# Swapping side chains on a minibinder for a CobW C-terminal domain

The target is the CobW C-terminal domain-containing protein from Agrococcus sp. SGAir0287.

Target sequence: MILAVHDHPGWTCVLNGDHDPHMTDRRVSAMRFEHVRPLHPARLLAALHALGSGRHGVLVRSAGFVGLATRPGRVGWWDQAAGSFAMHPLDADPDDPPALGQDLALIGVDLDHDAIAATLAATALPDIELAAGPEAWSRYADPLPAWAPDSAG

Starting binder, 64 residues: HIIKAKLTKKERKFLAKLLKSDFAKDFTVILDFDDDDDDLIVIIIDNKTGEEYTFIFENGDEDN

Modelled complex:
Amino acid sequence: MILAVHDHPGWTCVLNGDHDPHMTDRRVSAMRFEHVRPLHPARLLAALHALGSGRHGVLVRSAGFVGLATRPGRVGWWDQAAGSFAMHPLDADPDDPPALGQDLALIGVDLDHDAIAATLAATALPDIELAAGPEAWSRYADPLPAWAPDSAG
Amino acid sequence: HIIKAKLTKKERKFLAKLLKSDFAKDFTVILDFDDDDDDLIVIIIDNKTGEEYTFIFENGDEDN
């Protein structure tokens, strides 16, 4: 069963393997990151700095879906290329609600897949934060840019 | 905003294929793959700020 929310042309190409997704013996690779728990936005900002440092390889492009613990009810579109990063809330379709969790495709050179996955996974809520619930999450520091252009002024 | 690396021809073709099929909304991705010279040049432009990043993937010999 194909999820409609993941039916993006570039995303579909990576998922369907129009290229060899198992070409891992050389320097160019693609990877997928999936995680069901919300991300902590302050830890995510730190992770973006770590990923941008080149420590785990050169991320040429990444894109996909994320959920921030401080921004419930909206799925974020992750759109990164080279040294630039953008995140947008997805337009809600009342007949097709957004998927939960994170689902990212990442493409680059000399990528350390395990280190990248661990870096991103560490931004997700551990058991104790998850158990604290949404009211606690709403009070976490959120240094990421606000989504709605006019929401706070 | 220039990043250079040496990649094999197979790696340059694979990277170009991945990027050509990409559906970018916030970025413009330009691929310049010269089969005669075997270099792959990737230009990424941030559509909001106009900031430009260039990757130059040159022909890498087998181990050098």
């Amino acid at each position: 069963m194909i999820l409609a929310v993941h039916d993006h042309p570039g995303w579909t190409c990576v998922l369907n393997g129009d290229h060899d997704p198992h070409m891992t013996d050389r320097r160019v690779s693609a990877m997928r990151f999936e995680h069901v728990r919300p991300l902590h936005p302050a830890r995510l900002l730190a992770a973006l700095h770590a990923l941008g440092s080149g420590r785990h390889g050169v991320l040429v492009r990444s894109a996909g879906f994320v959920g921030l613990a401080t921004r419930p009810g909206r799925v974020g579109w992750w759109d990164q290329a080279a040294g630039s990063f953008a995140m947008h809330p997805l337009d809600a379709d009342p007949d097709d609600p957004p998927a939960l969790g994170q689902d990212l495709a990442l493409i680059g050179v000399d990528l350390d897949h395990d280190a990248i996955a661990a870096t991103l996974a560490a931004t997700a809520l551990p058991d104790i934060e998850l158990a604290a619930g949404p009211e606690a999450w709403s009070r976490y520091a959120d240094p990421l840019p606000a989504w709605a252009p006019d929401s706070a002024g | 905003h220039i990043i250079k690396a040496k990649l094999t021809k197979k790696e340059r073709k694979f990277l170009a294929k991945l990027l050509k099929s990409d559906f970018a909304k916030d970025f413009t991705v330009i691929l310049d793959f010269d089969d005669d010279d075997d270099d792959l040049i990737v230009i990424i432009i941030d559509n909001k700020t106009g900031e430009e990043y260039t990757f130059i993937f040159e022909n890498g010999d087998e181990d050098n």

All structures and binding effects here are model predictions, so experiments might tell a different story.

## Design 1

With F to Y at position 14, D to S at 22, F to P at 23 and K to P at 25, the binder was expected to bind more tightly than the starting sequence. In the binder's first helix, Y14 kept target V28 and traded target M23 for R26. In the following loop, S22 gave up a salt bridge with target R61 and settled against target W11. P23 made a backbone hydrogen bond to target R61, which the binder's A24 now also touched, and P25 rested on target D79.

Prolines restrict a backbone, so they may have steadied this loop, though no swap was tested alone. This design became the template, the best so far and the base for further swaps.

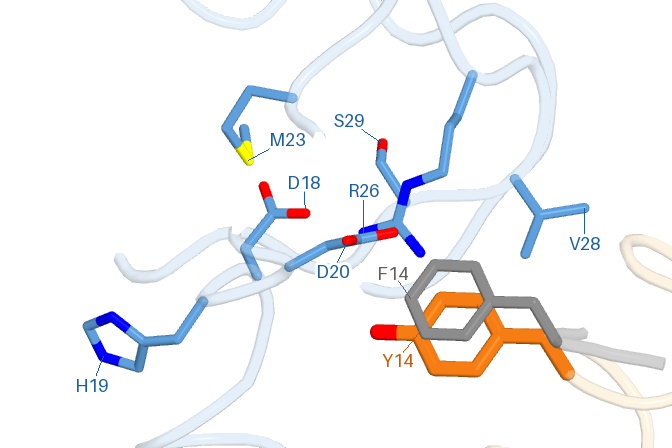
F to Y at position 14 near target M23, R26 and V28, with the old side chain gray, the new one orange and target residues blue. Only one of the repeated predictions is pictured each time, with dashes for its possible hydrogen bonds; the discussion ignores those that don't recur across predictions.

## Design 2

With Y to P at position 14, P to M at 23 and A to L at 24, the modelled binder held the target far less firmly. P14 lost the tyrosine's contacts, and proline probably strained the helix. L24 reached target W77 and D79, but M23 lacked the backbone hydrogen bond to target R61, and the binder's D26 lost its own to target D79. The template stayed.

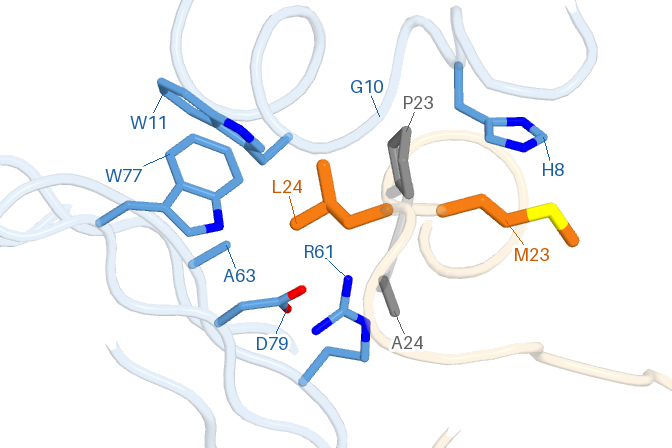
A to L at position 24 and P to M at 23, near target H8, R61, W77 and D79.

## Design 3

Swapping E to V at position 11 and F to H at 57 greatly worsened predicted binding, and the binder could not be placed reliably. In the template, E11 hydrogen-bonded to the backbone of target R27, which valine's side chain cannot do. F57, on the binder's last strand, lay against target V109, a greasy partner probably less suited to histidine. Both swaps were dropped.

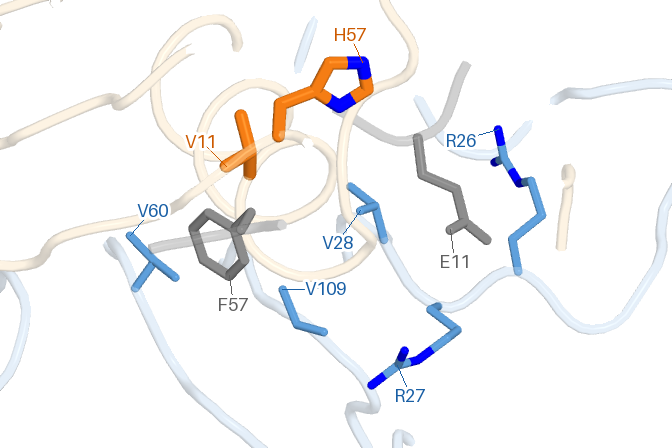
E to V at position 11 and F to H at 57, laid onto the template's pose near target R27, V28 and V109.

## Design 4

For E to D at position 11 and S to A at 21, the computed change in binding was an increase. D11 kept the hydrogen bond to target R27's backbone, added one to target V28's, and packed against target R26. The shorter side chain seemed to position its carboxylate well for these backbone NH groups. A21 only grazed the target, though alanine may have helped by favoring the binder's helix. This became the template.

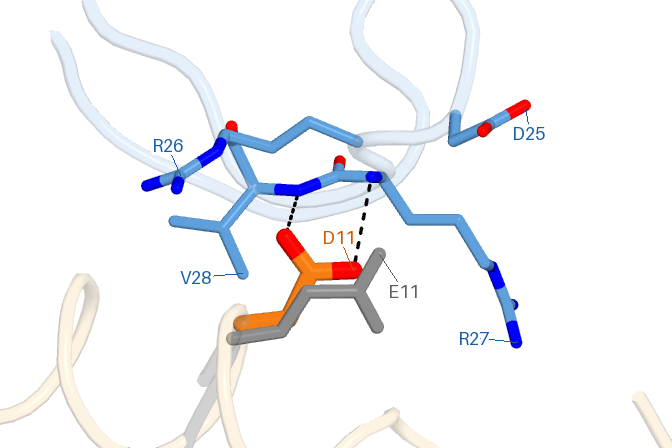
E to D at position 11 beside target R26, R27 and V28.

## Design 5

The predicted effect on affinity of K to H at position 10, D to N at 11 and Y to F at 53 was severely detrimental, and no dependable pose emerged. N11 removed the negative charge facing the target backbone, while F53 lacked the hydroxyl available to bond with target S84. Either loss could have outweighed any relief from removing K10's charge near target R26. The template was unchanged.

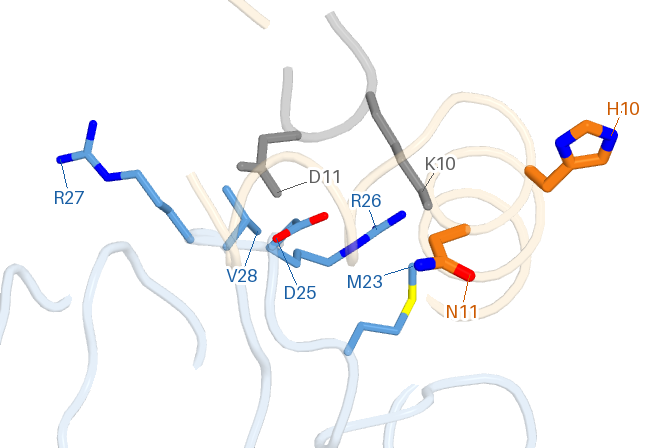
D to N at position 11 and K to H at 10, laid onto the template's pose near target M23, R26, R27 and V28.

## Design 6

The forecast for L to V at position 7, K to R at 10, D to G at 26 and F to Q at 27 was much weaker binding. V7 no longer reached target V28 or V109, and R10 found no lasting partner. G26 surrendered hydrogen bonds with target D79 and H88. Where F27 had covered target D79, Q80, A81 and S84, Q27 touched only A81. Losing packing in separate regions probably added up, and the template stood.

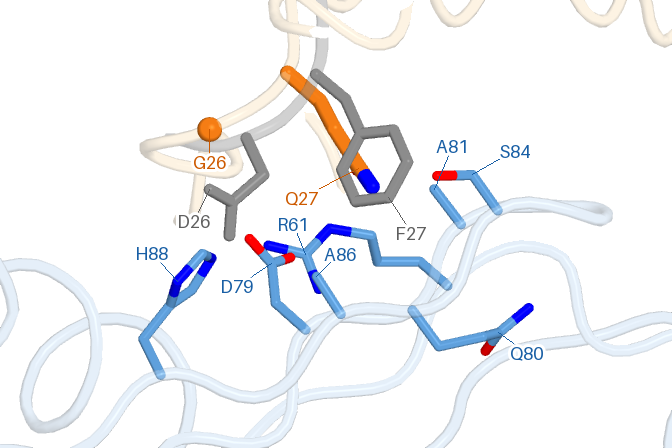
F to Q at position 27 and D to G at 26, near target D79, A81, S84 and H88.

## Design 7

With L to F at both positions 15 and 19 and P to G at 25, the binder was expected to bind far less tightly, and its placement was uncertain. The template's L15 sat on target V28, and its L19 on target V60 and R61. Rigid rings may have crowded these sites, or glycine may have loosened the loop. None of the swaps was kept.

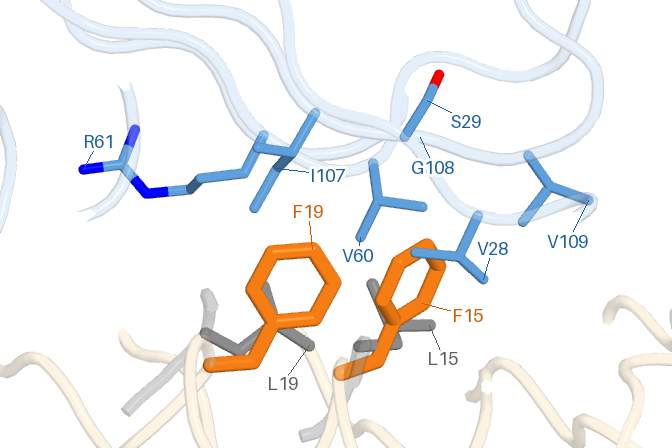
L to F at positions 19 and 15, laid onto the template's pose near target V28, V60 and R61.

## Design 8

With A to M at position 5, K to W at 17 and F to Y at 27, the modelled binder held the target more firmly. M5, on the first strand, reached target V58 and V109, where alanine had made no lasting contact. W17 exchanged a salt bridge with target D18 for packing on target C13. Y27, on the second strand, preserved the ring's contacts and added hydrogen bonds to the backbone of target D79, S84 and F85.

Both the hydrophobic contacts and the new hydroxyl plausibly contributed. All three swaps entered the template.

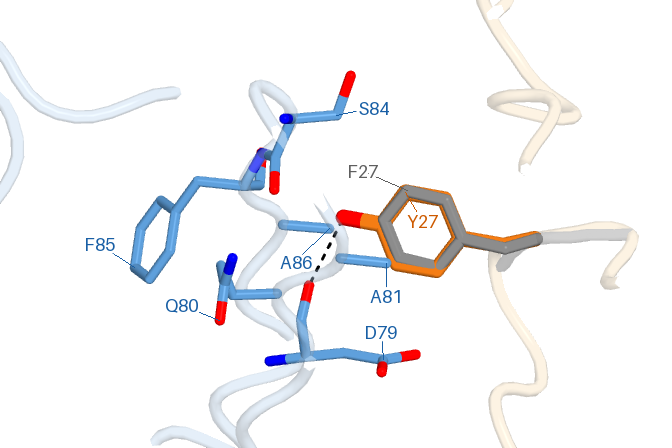
F to Y at position 27 among target D79, Q80, A81, S84 and F85.

## Design 9

Swapping D to E at position 11, S to D at 22 and Y to K at 27 worsened predicted binding, and the binder shifted on the target. E11 lost the hydrogen bonds to the target backbone, and D22 left target W11 for P9. K27 formed a salt bridge with target D79 but gave up the backbone bonds to target S84 and F85. The new charge pair apparently could not cover these losses, and the template remained.

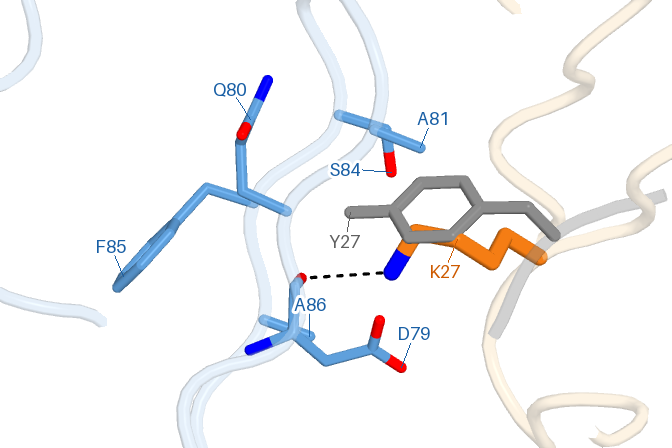
Y to K at position 27 near target D79, S84 and F85.

## Design 10

For L to Y at position 7, S to M at 22 and Y to V at 27, the computed change in binding was a steep decrease. Y7 kept leucine's partners, and M22 spread across target W11, V14, R61 and I107, among others. However, V27 retained only target A81, and the binder's M5 came away from target V58 and V109. Any benefit from M22 was probably swamped, so the template was retained.

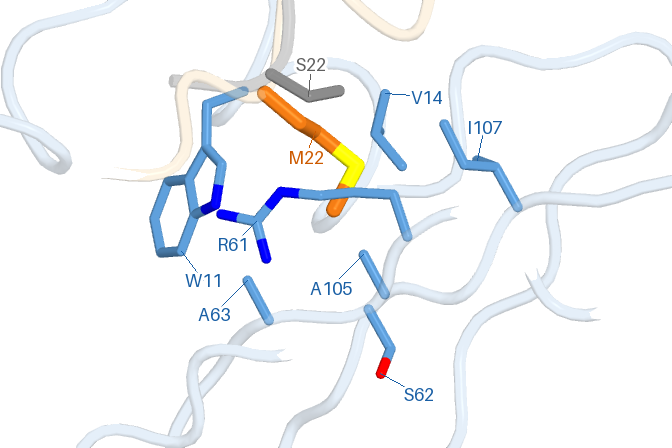
S to M at position 22 near target W11, V14, R61 and I107.

## Design 11

The predicted effect on affinity of D to E at position 11, L to K at 18 and A to M at 24 was negligible. E11 bonded to the backbone of target R27 but not V28. K18 kept its packing on target I107 and hydrogen-bonded to the backbone of target V14 and L15, while M24 touched target R61 as alanine had. Gains and losses may have cancelled, and the template was not replaced.

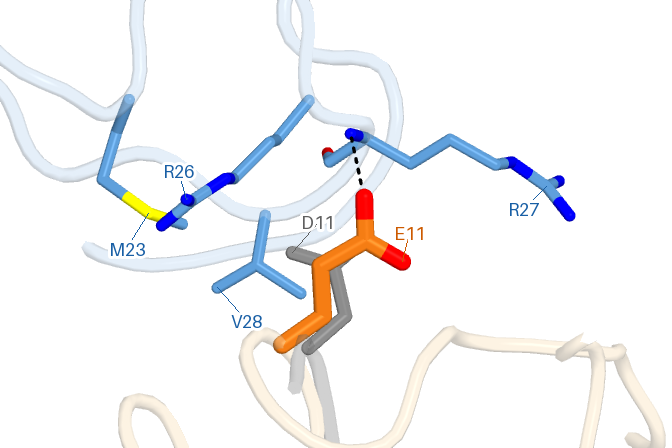
D to E at position 11 beside target R26, R27 and V28.

## Design 12

The forecast for D to Y at position 26 and F to L at 55 was weaker binding. Y26 removed a like-charge pairing with target D79 and reached target W77, but lost the hydrogen bond to target H88. On the last strand, L55 kept target V60 while losing V58 and A82, suggesting it underfilled that patch. Neither swap was carried forward.

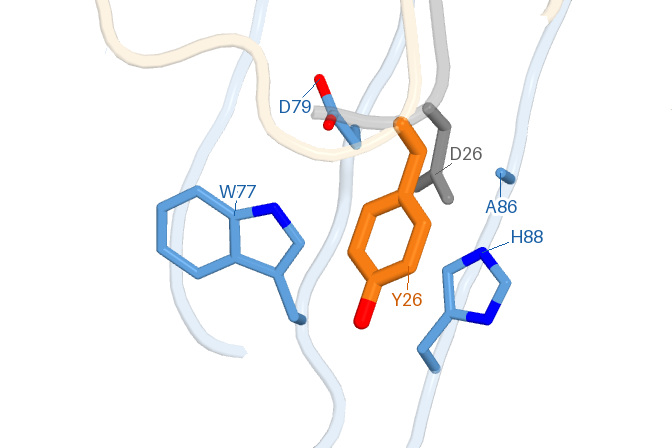
D to Y at position 26 near target W77, D79 and H88.

## Design 13

With Y to W at position 14, L to F at 19 and S to D at 22, the binder was expected to bind less tightly. W14 gained target I107 but left M23 and R26, and the binder's nearby D11 lost its bond to target V28. F19 no longer packed on target R61. D22 restored the original salt bridge with that arginine, seemingly too little to offset the disturbed helix contacts. The template stayed.

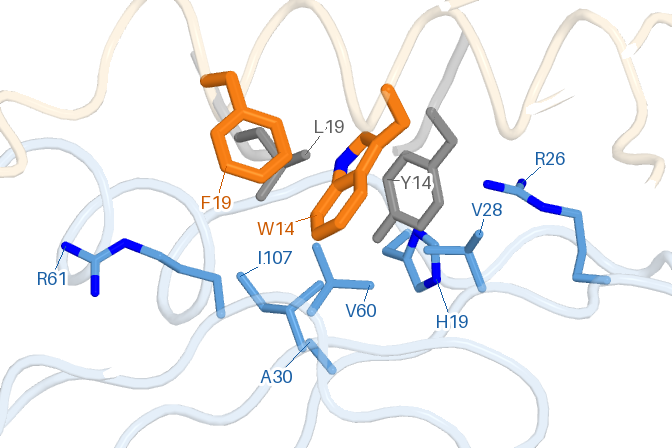
Y to W at position 14 and L to F at 19, near target R26, V28, V60, R61 and I107.

## Design 14

With D to M at position 11, D to K at 26, D to N at 46 and Y to M at 53, the modelled binder held the target far less firmly. M11, K26 and M53 all still touched the target, but without their predecessors' hydrogen bonds. K26 formed no salt bridge with target D79. N46, on the third strand, did keep its bond to target S84. Packing seemed a poor substitute for the lost polar contacts, and the template stood.

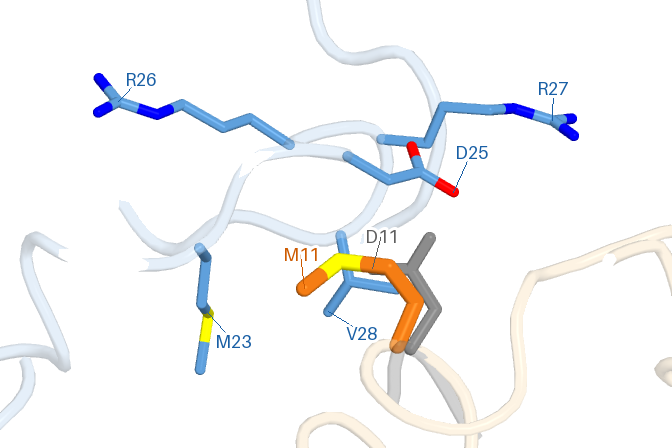
D to M at position 11 near target M23, D25, R26 and V28.

## Design 15

Swapping L to F at position 18, S to E at 22 and D to K at 46 greatly worsened predicted binding and moved the binder. F18 added contacts with target G10, W11 and A30, and E22 stayed on target W11. But K46 lost target S84, and the binder's P23 and A24 lost their packing. The larger ring may have displaced the loop, or the lysine may have released the sheet. The template was kept.

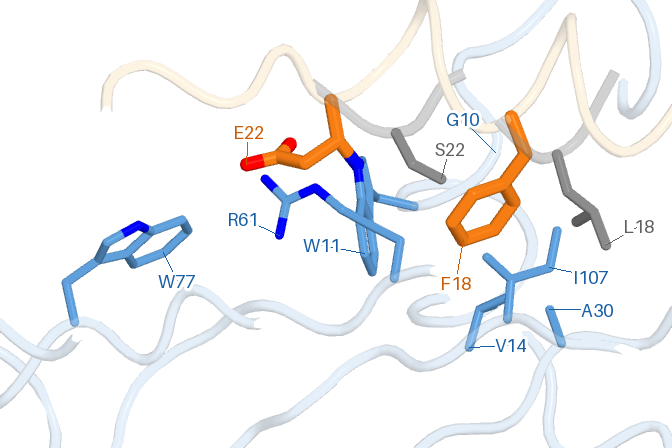
L to F at position 18 and S to E at 22, near target G10, W11, V14 and I107.

## Design 16

For L to W at position 7, A to L at 21 and Y to I at 27, the computed change in binding was a large decrease, with no trustworthy pose. Isoleucine could supply neither Y27's ring nor its hydroxyl. The template's A21 lay close to target G10 and W11, where leucine may not have fitted, and W7 may have crowded target R27 and V109. These swaps were discarded.

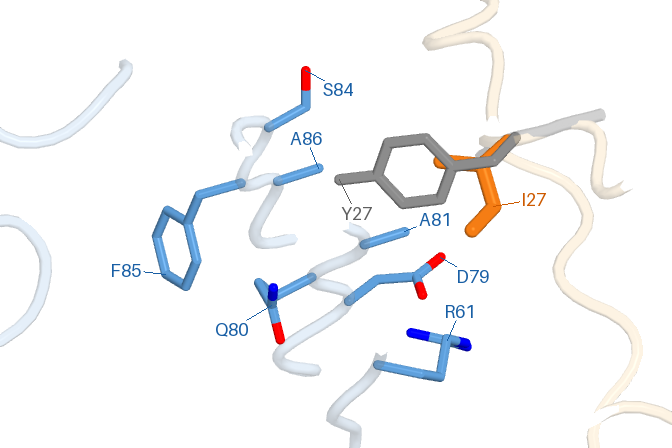
Y to I at position 27, laid onto the template's pose near target D79, A81, S84 and F85.

## The best design

Design 8, which also carried the swaps from designs 1 and 4, was the best overall. It was predicted to bind far better than the starting binder, and its interface was modelled with confidence.

Final sequence: HIIKMKLTKKDRKYLAWLLKASPAPDYTVILDFDDDDDDLIVIIIDNKTGEEYTFIFENGDEDN

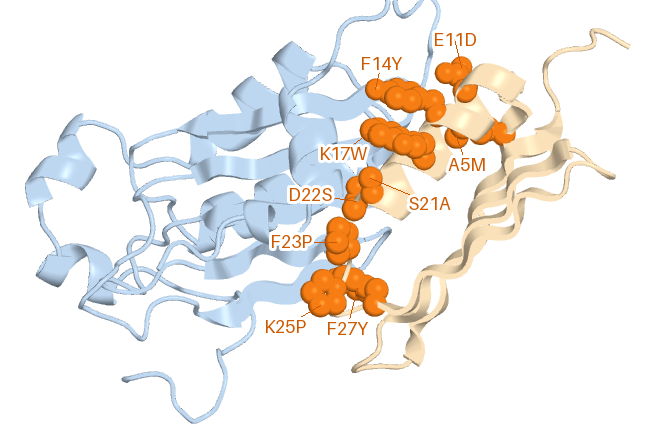
The whole final complex, with the target pale blue, the binder pale orange and side chains that differ from the start as orange spheres.

## What this target wants

The predictions favored hydrogen bonds to the target's backbone, surrounded by well-fitted packing. Binder position 11 suited an acid facing target R27 and V28, preferably aspartate, although glutamate was tolerated in one combination. Position 27 suited tyrosine, with its ring and hydroxyl against the target stretch from D79 to F85. The binder's D26 supplied hydrogen bonds with target H88 and D79, and its D46 and Y53 with target S84.

For packing, the favored binder had M5, L7, F55 and F57 on the patch formed by target V58, V60 and V109. Its helix presented Y14, L15, W17, L18 and L19, followed by the compact A21, S22, P23 and A24 near target W11 and R61.

The predictions argued against proline at binder position 14, nonaromatic residues at 27, uncharged residues at 11, phenylalanine in place of the helix leucines, and salt bridges gained at the expense of fit. Because swaps always came in groups, these preferences remain inferences from combinations.